# A minibinder for an archaeal SWIM-type domain-containing protein

The target was a SWIM-type domain-containing protein from Archaea.

Target sequence: MVESTQKLDEVVELIKLKQKLDAKELESYRKIFGERLDKAIESVKKKRVKKYVFKPSGIVRWIVVGKHKEHIILPEIRFCTCEDSFRQMLDGKRPLCYHLIAQKIAEAIGKYEVIEEKDEMYRFLSIDW

Starting minibinder: MLIEEFEKVMEEINKAFQKILKEIERSGDGNKEAKEILIKLKQKVISALADAFFEIEIKEKKQ

Co-folded model of the target and the binder:
């Protein structure tokens, strides 16, 4: 539990410092995170991570565009609305899907789309979230 | 903190779904299909909770 969080923080800090992973680093962390790491890096490269800033509240919602729908991320509690995360929770695990990894990387290197919206628009946007 | 309360409520909802799944698994067959139905139902419940959380969060910031 805590060990995977530590490893996530490590790889994110390394990417923040170097802007990418070299081949040995990628292979090493892939042993921990599997394909999720590759998918997360690809998602960031393709600008699939969005930061919604709602006004006037200042409330933030992170969104990661997936294959079929967009997913809400609450990074403070490691929460994602994707099916993989809900499956992991049902299995008694603390979830770590590629969307959560992607959000962490995107935020660390400043590579995400910023979208400003009115507070009252949340209820319409969240229909598709 | 408000987000911590959301996390606690989400955890309790997950526990309820785990209990339902356990009872379905004890009752019979089709466990994979039942699990898939529960996952989708849980997504709907948690999405509604997330919407409520946003609305409550707005009220907390309007002080």
């Amino acid at each position: 539990m805590v060990e995977s969080t530590q490893k996530l923080d490590e790889v994110v800090e390394l990417i923040k410092l170097k802007q990418k992973l070299d081949a040995k680093e990628l292979e090493s962390y892939r042993k921990i995170f599997g394909e999720r790491l590759d998918k997360a890096i690809e998602s960031v490269k393709k600008k699939r991570v969005k930061k919604y800033v709602f006004k006037p509240s200042g409330i933030v919602r992170w969104i990661v565009v997936g294959k079929h729908k967009e997913h809400i991320i609450l990074p403070e509690i490691r929460f994602c609305t994707c099916e993989d995360s809900f499956r992991q929770m049902l299995d008694g695990k603390r979830p770590l899907c590629y969307h959560l990894i992607a959000q962490k990387i995107a935020e660390a290197i400043g590579k995400y789309e910023v979208i400003e919206e009115k507070d009252e628009m949340y209820r319409f946007l969240s229909i598709d979230w | 903190m408000l987000i911590e309360e959301f996390e606690k409520v989400m955890e309790e909802i997950n526990k309820a779904f785990q209990k339902i799944l356990k009872e379905i698994e004890r009752s019979g067959d089709g466990n994979k299909e039942a699990k898939e139905i529960l996952i989708k139902l849980k997504q709907k419940v948690i999405s509604a909770l997330a919407d409520a959380f946003f609305e409550i969060e707005i009220k907390e910031k309007k002080q």

Every structure and binding effect described here was predicted by computation, and none was measured.

## Polar side chains on the two helices

Following N14R, a swap in the binder's first helix, the complex was predicted to be less stable. N14 had rested against target M89 and hydrogen-bonded to its backbone. Arginine is longer and charged, and may have been unable to make the same short-range bond, but the mutant had no reliable pose in which to check this. The starting sequence remained the working design.

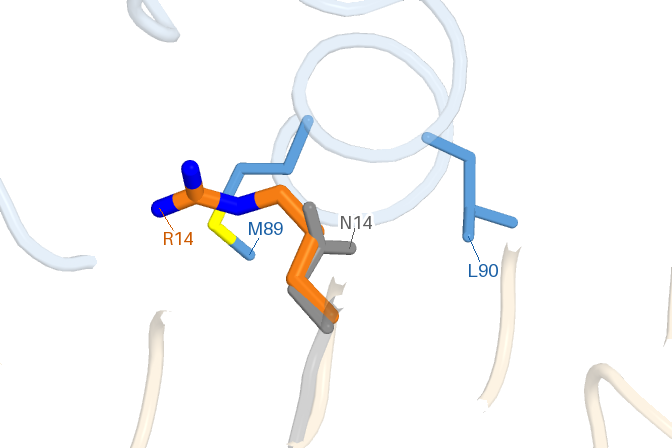
N14R beside target M89 and L90, with the old side chain in gray, the new one in orange and the target's residues in blue. In every panel, a dashed line is a polar contact in that particular model; the text follows the consensus of the predictions, so the two can differ.

For the D51L mutant, in the second helix, the interface was predicted to bind worse. D51 had lain against target Y122 and formed a hydrogen bond with S126, both in a helix. No dependable pose emerged, but a leucine side chain cannot hydrogen-bond, which suggested that the polar link had been useful. Aspartate was kept.

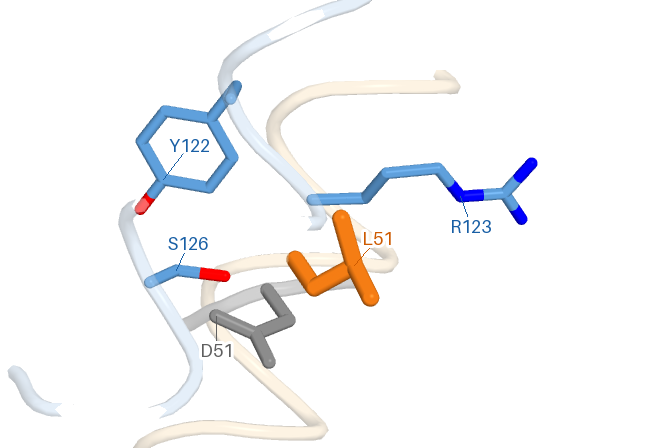
D51L with target Y122, R123 and S126.

With K35Y, predicted binding stayed about where it was. K35, in the second helix, had formed a salt bridge with target D91, whereas tyrosine lay against target R87 and L90. Binder Q43 also lost its hydrogen bond to the backbone of target T81. The new packing may have roughly offset the lost polar contacts, and the swap was not adopted.

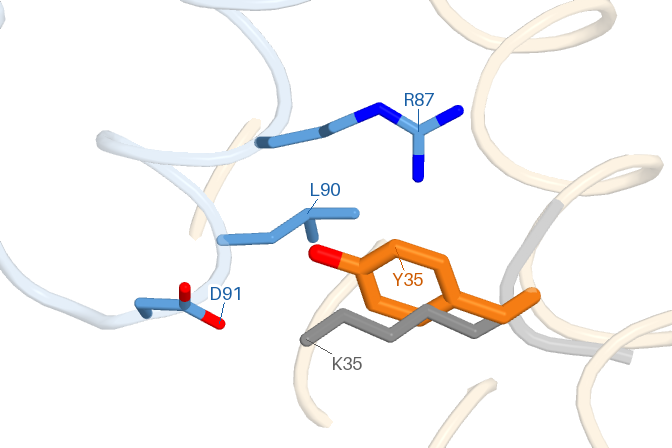
K35Y with target R87, L90 and D91.

## Contacts with the target's strands and the rim at L90

Together, F6L and F53Y were computed to be strongly unfavorable. F6, in the first helix, had covered the nonpolar target residues L74, I77 and F79, while F53, in the second, had touched target R61 and L74. Leucine offers less surface than phenylalanine, and tyrosine adds a hydroxyl that needs water or a partner. Either could have disturbed the packing around L74, but the mutant could not be placed with confidence. Both swaps were dropped.

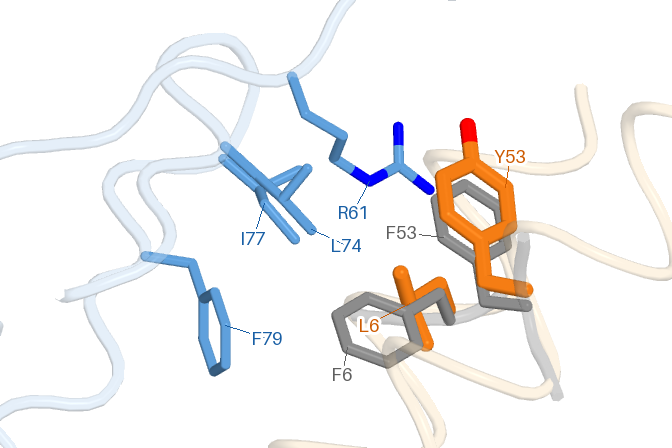
F6L and F53Y with target R61, L74, I77 and F79.

The prediction for E7I with F54D was a large reduction in binding. Binder E7 had touched target I77, in a loop. Binder F54, in the second helix, had sat against the target's own F54 and its I59 and Y122. Although the pose was unresolved, putting a small charged group against that largely nonpolar surface seemed the likelier problem. Neither swap was kept.

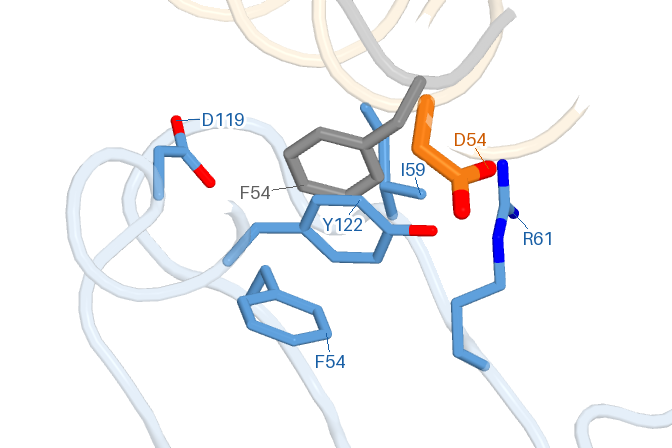
F54D laid onto the earlier design's pose, with target F54, I59, R61, D119 and Y122.

Following Q18L and E36Q, the modelled complex was less stable. Binder Q18 had hydrogen-bonded to the backbone of target M89 and L90, and leucine kept only the packing against L90. Binder E36 had formed a salt bridge with target R87 while lying near the like charge of E83, and glutamine hydrogen-bonded to both. The binder's K35 salt bridge and Q43 backbone bond also disappeared. Relieving the repulsion apparently did not repay these losses, so the working design stood.

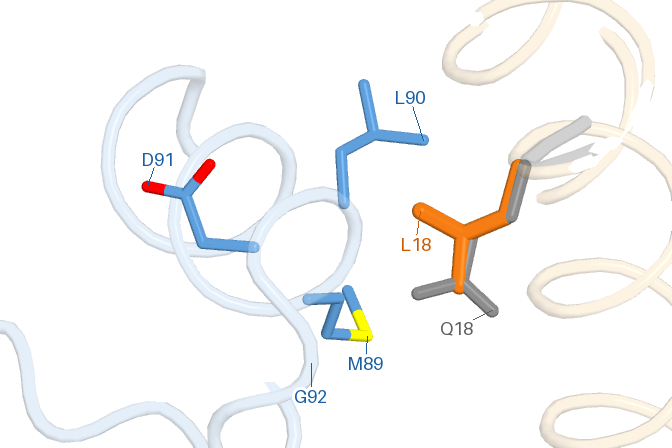
Q18L with target M89, L90, D91 and G92.

For the mutant carrying F54P and K61G, the interface was expected to bind far worse. Proline replaced the ring that had met target F54, I59 and Y122, and glycine removed the side chain that had met target S57 and I59. Both residues tend to destabilize helices, so the end of the second helix may have lost its shape as well as its contacts. No trustworthy pose was found, and the pair was set aside.

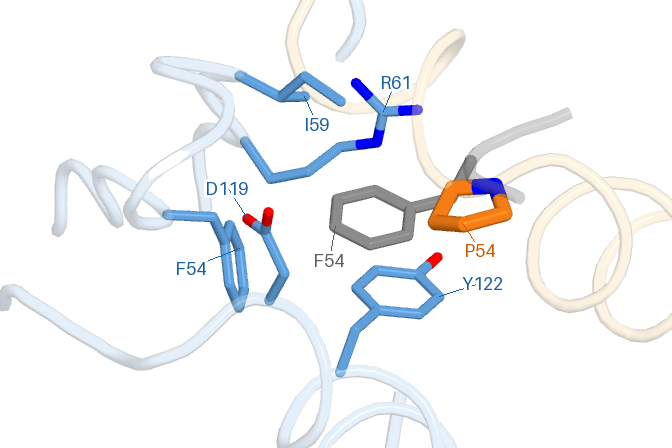
F54P laid onto the earlier design's pose, with target F54, I59, R61, D119 and Y122.

With I46L and F54N, predicted binding fell steeply, and the mutant was discarded. Binder I46 had packed against target F79 and F86, and leucine offered the same volume in a different shape. Asparagine was the more drastic change, a small polar group in place of a ring. The pose was again uncertain, and the two effects could not be separated.

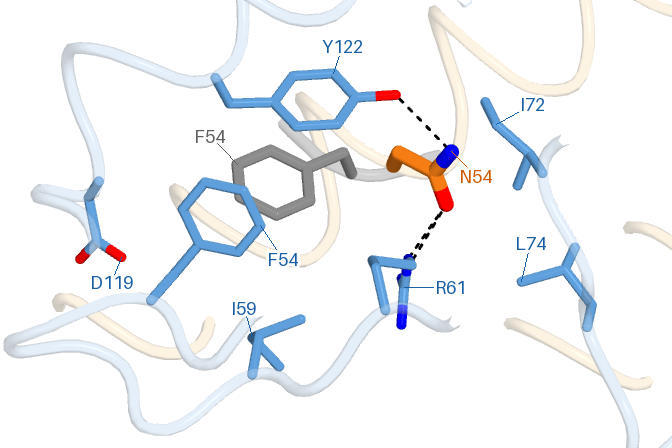
F54N with target F54, I59, R61, I72, L74, D119 and Y122.

The combination of F54L and E57S was also predicted to be strongly unfavorable. Binder E57 had touched target I59 and formed a salt bridge with R61, which a short, neutral serine could not reproduce. Leucine kept position 54 nonpolar but smaller, hinting that size might matter there too. With no reliable pose and a second swap present, this remained an inference, and the working design was unchanged.

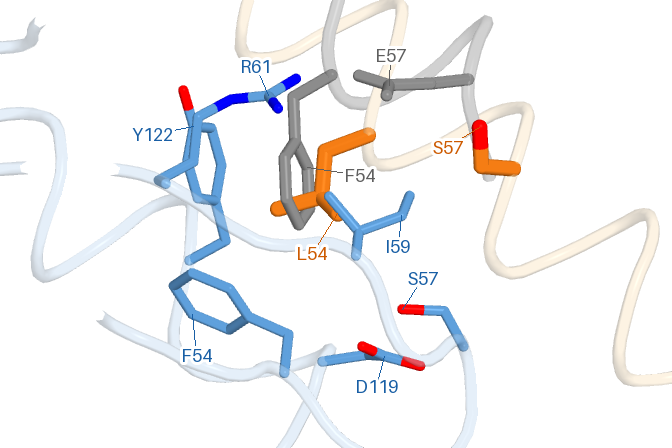
F54L and E57S with target F54, S57, I59, R61, D119 and Y122.

The computed verdict on E7K with Q18F, both in the first helix, was reduced binding. Lysine reversed the charge next to target I77, and phenylalanine removed the amide that had bonded to the backbone of target M89 and L90. This mutant had no firm pose and was not kept. Like Q18L, it was consistent with a need for hydrogen bonding at position 18, although neither swap was tested alone.

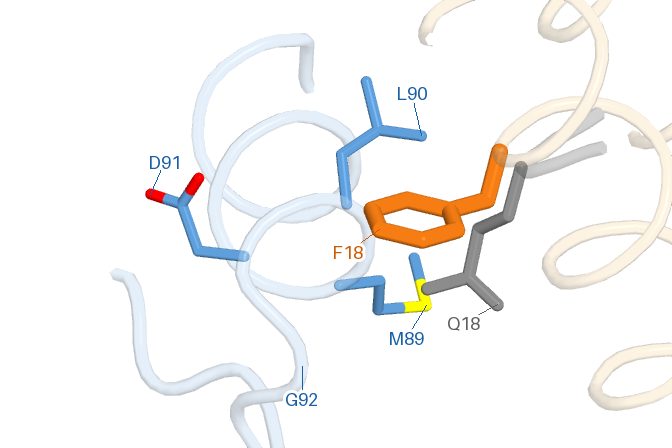
Q18F with target M89, L90, D91 and G92.

## Along the second helix

Following I39V and K61A, the complex was predicted to be more stable. Binder I39 had touched target E83, R87 and L90, and valine kept E83 and R87. Alanine at 61 still met target S57 but no longer I59. Elsewhere, binder M10 reached target M89, and binder K42 gained a hydrogen bond to the backbone of target F86. The smaller side chains may have let the helices settle more closely, though neither swap could be credited alone. This mutant became the working design.

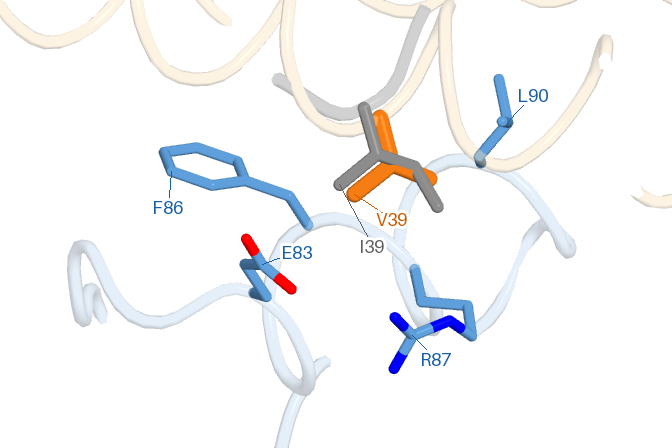
I39V with target E83, F86, R87 and L90.

For the V39L and F54Y mutant, the modelled interface bound far worse. Leucine added a contact with target F86, while tyrosine kept the old ring's partners and hydrogen-bonded to the side chain and backbone of target D119. These local gains did not explain the result. Farther away, binder M10 lost target M89, L21 lost L90, and K42 lost its backbone bond, so the extra bulk may have shifted the binder. Neither swap was carried forward.

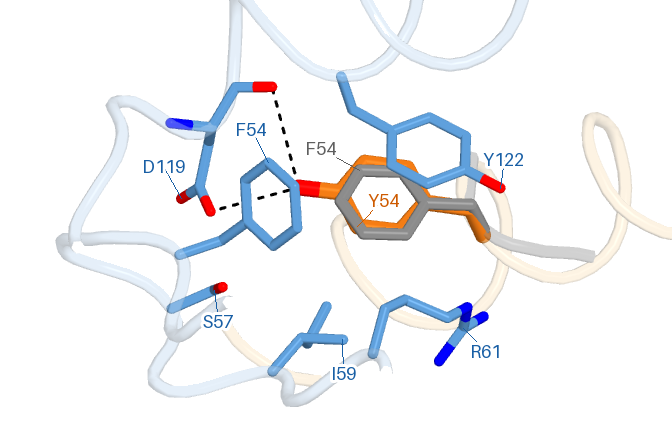
F54Y with target F54, S57, I59, R61, D119 and Y122.

With F54W and E57Q, predicted binding went up. Tryptophan kept target F54, I59 and Y122 and extended to D119. Glutamine still touched target I59 and exchanged the salt bridge with R61 for a hydrogen bond. Binder K42 gained target L90, while binder F6, M10 and L21 lost their contacts with F79, M89 and L90, respectively. A broader ring without tyrosine's hydroxyl may have suited this surface, although E57Q could have contributed. Both swaps entered the working design.

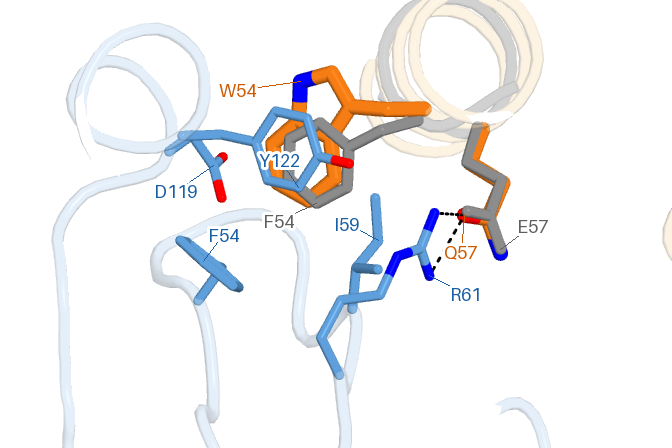
F54W and E57Q with target F54, I59, R61, D119 and Y122.

Together, A50L and I58V were computed to be favorable. Binder A50 had only grazed target R61 and Y122, whereas leucine reached F79 on a target strand. Valine at 58 gave up the isoleucine's contact with target D119 and only brushed I59, and binder K42 lost target L90. Filling space beside the nonpolar strand residues was a plausible source of the gain, but it was not isolated. Both swaps were carried forward.

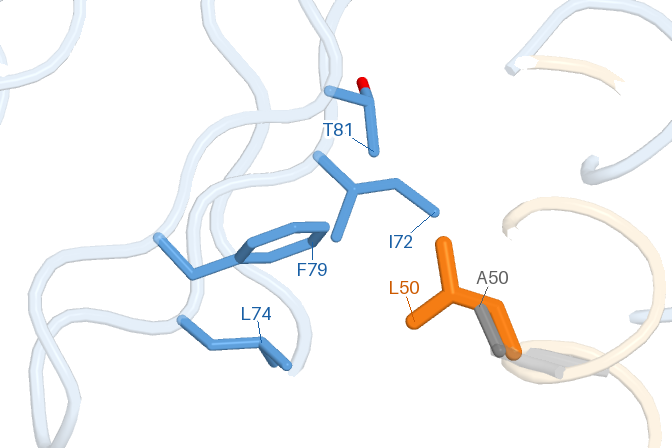
A50L with target I72, L74, F79 and T81.

## Around target F86 and M89

The prediction for K42S, in the second helix, was enhanced binding. Lysine had lain against target F86, which serine scarcely reached. Binder V39 now met F86 instead of E83, L38 met target L90, and I3 met target L74, while L50 lost F79. Removing a long, charged side chain probably let its nonpolar neighbors fit better. This single swap joined the working design.

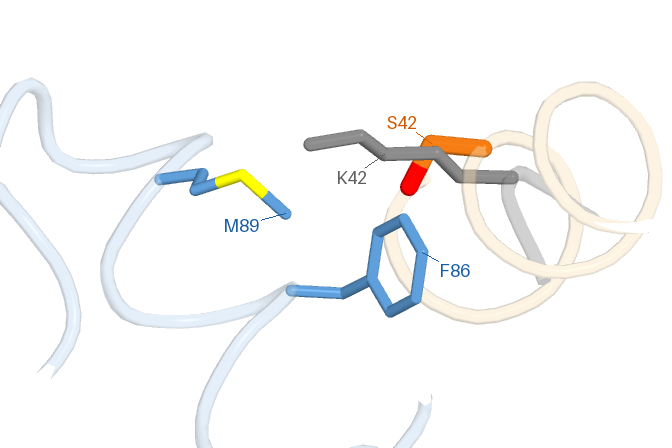
K42S with target F86 and M89.

Following Q43L and I46R, the computed complex was less stable. Leucine at 43 still touched target F86 but lost the hydrogen bond to the T81 backbone. Arginine at 46 took over that bond and kept the contacts with F79 and F86, at the likely cost of placing a charge between aromatic rings. Binder S42 and L50 gained packing, but I3 lost target L74, N14 its backbone bond and K35 its salt bridge. The pair was not kept.

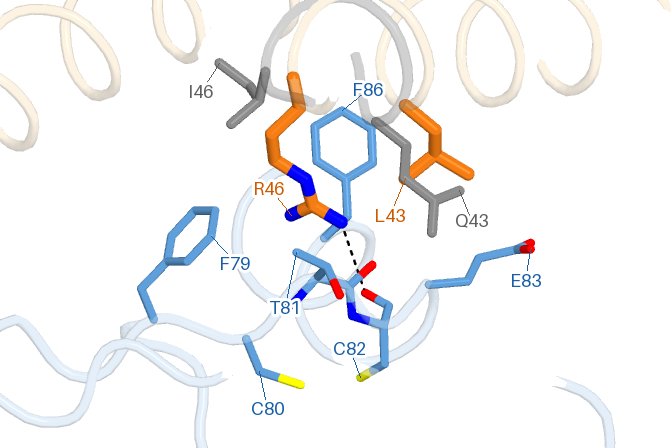
I46R and Q43L with target F79, C80, T81, C82, E83 and F86.

For the N14H and F17V mutant, in the first helix, the interface was predicted to bind far worse. Histidine touched target M89 without the asparagine's backbone hydrogen bond. Valine packed against target F86 and L90, where F17 had only skimmed L90. Binder S42 and L50 again gained packing, but Q18 lost its bond to M89, K35 its salt bridge and L38 its contact with L90. As with N14R, the loss of a compact amide may have mattered, though F17V could share the blame. Both swaps were dropped.

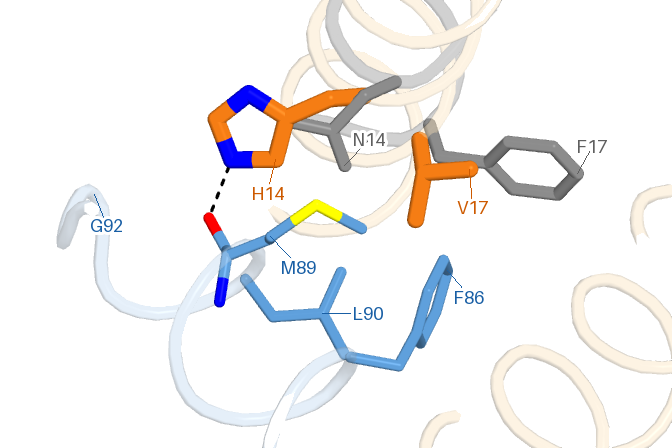
N14H and F17V with target F86, M89, L90 and G92.

## What the target wants from a binder

The best design overall carried I39V, K42S, A50L, F54W, E57Q, I58V and K61A. It was predicted to bind far better than the start, with a confidently modelled interface.

Final sequence: MLIEEFEKVMEEINKAFQKILKEIERSGDGNKEAKEILVKLSQKVISALLDAFWEIQVKEAKQ

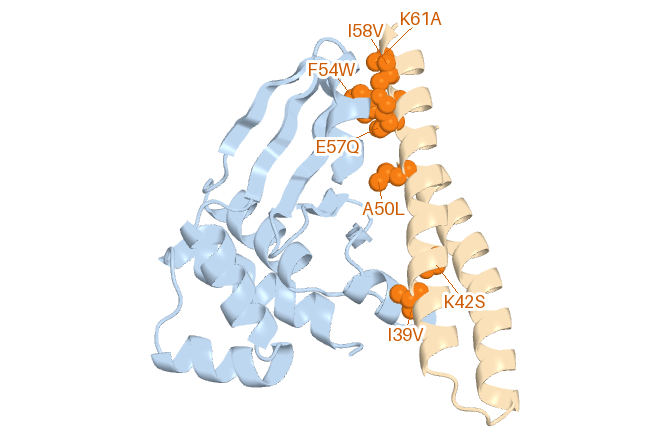
The final complex, with the target in pale blue, the binder in pale orange and the side chains that differ from the start as orange spheres.

The predictions favored nonpolar cover for the target's strands and the adjoining loop. Binder I3 and F6 met target L74 and I77, M10 and I46 met F79, L50 finally lay against I72, and W54 spanned F54, I59, D119 and Y122. Position 54 did best with phenylalanine or tryptophan. Every mutant with a smaller residue or tyrosine there fared far worse, though each carried a second swap.

Near target F86, the predictions favored a small residue at binder position 42 and, less certainly, valine at 39. They also favored keeping the amides of binder N14, Q18 and Q43, which bonded to the target's backbone at M89, L90 and T81, and keeping aspartate at 51. The salt bridge from binder K35 appeared replaceable, and a neutral glutamine at 57 was compatible with target R61.

The changes to avoid, on these predictions, were trading those amides for bulkier or nonpolar groups, placing charge against the aromatic patches, and putting helix-breaking residues near the end of the second helix.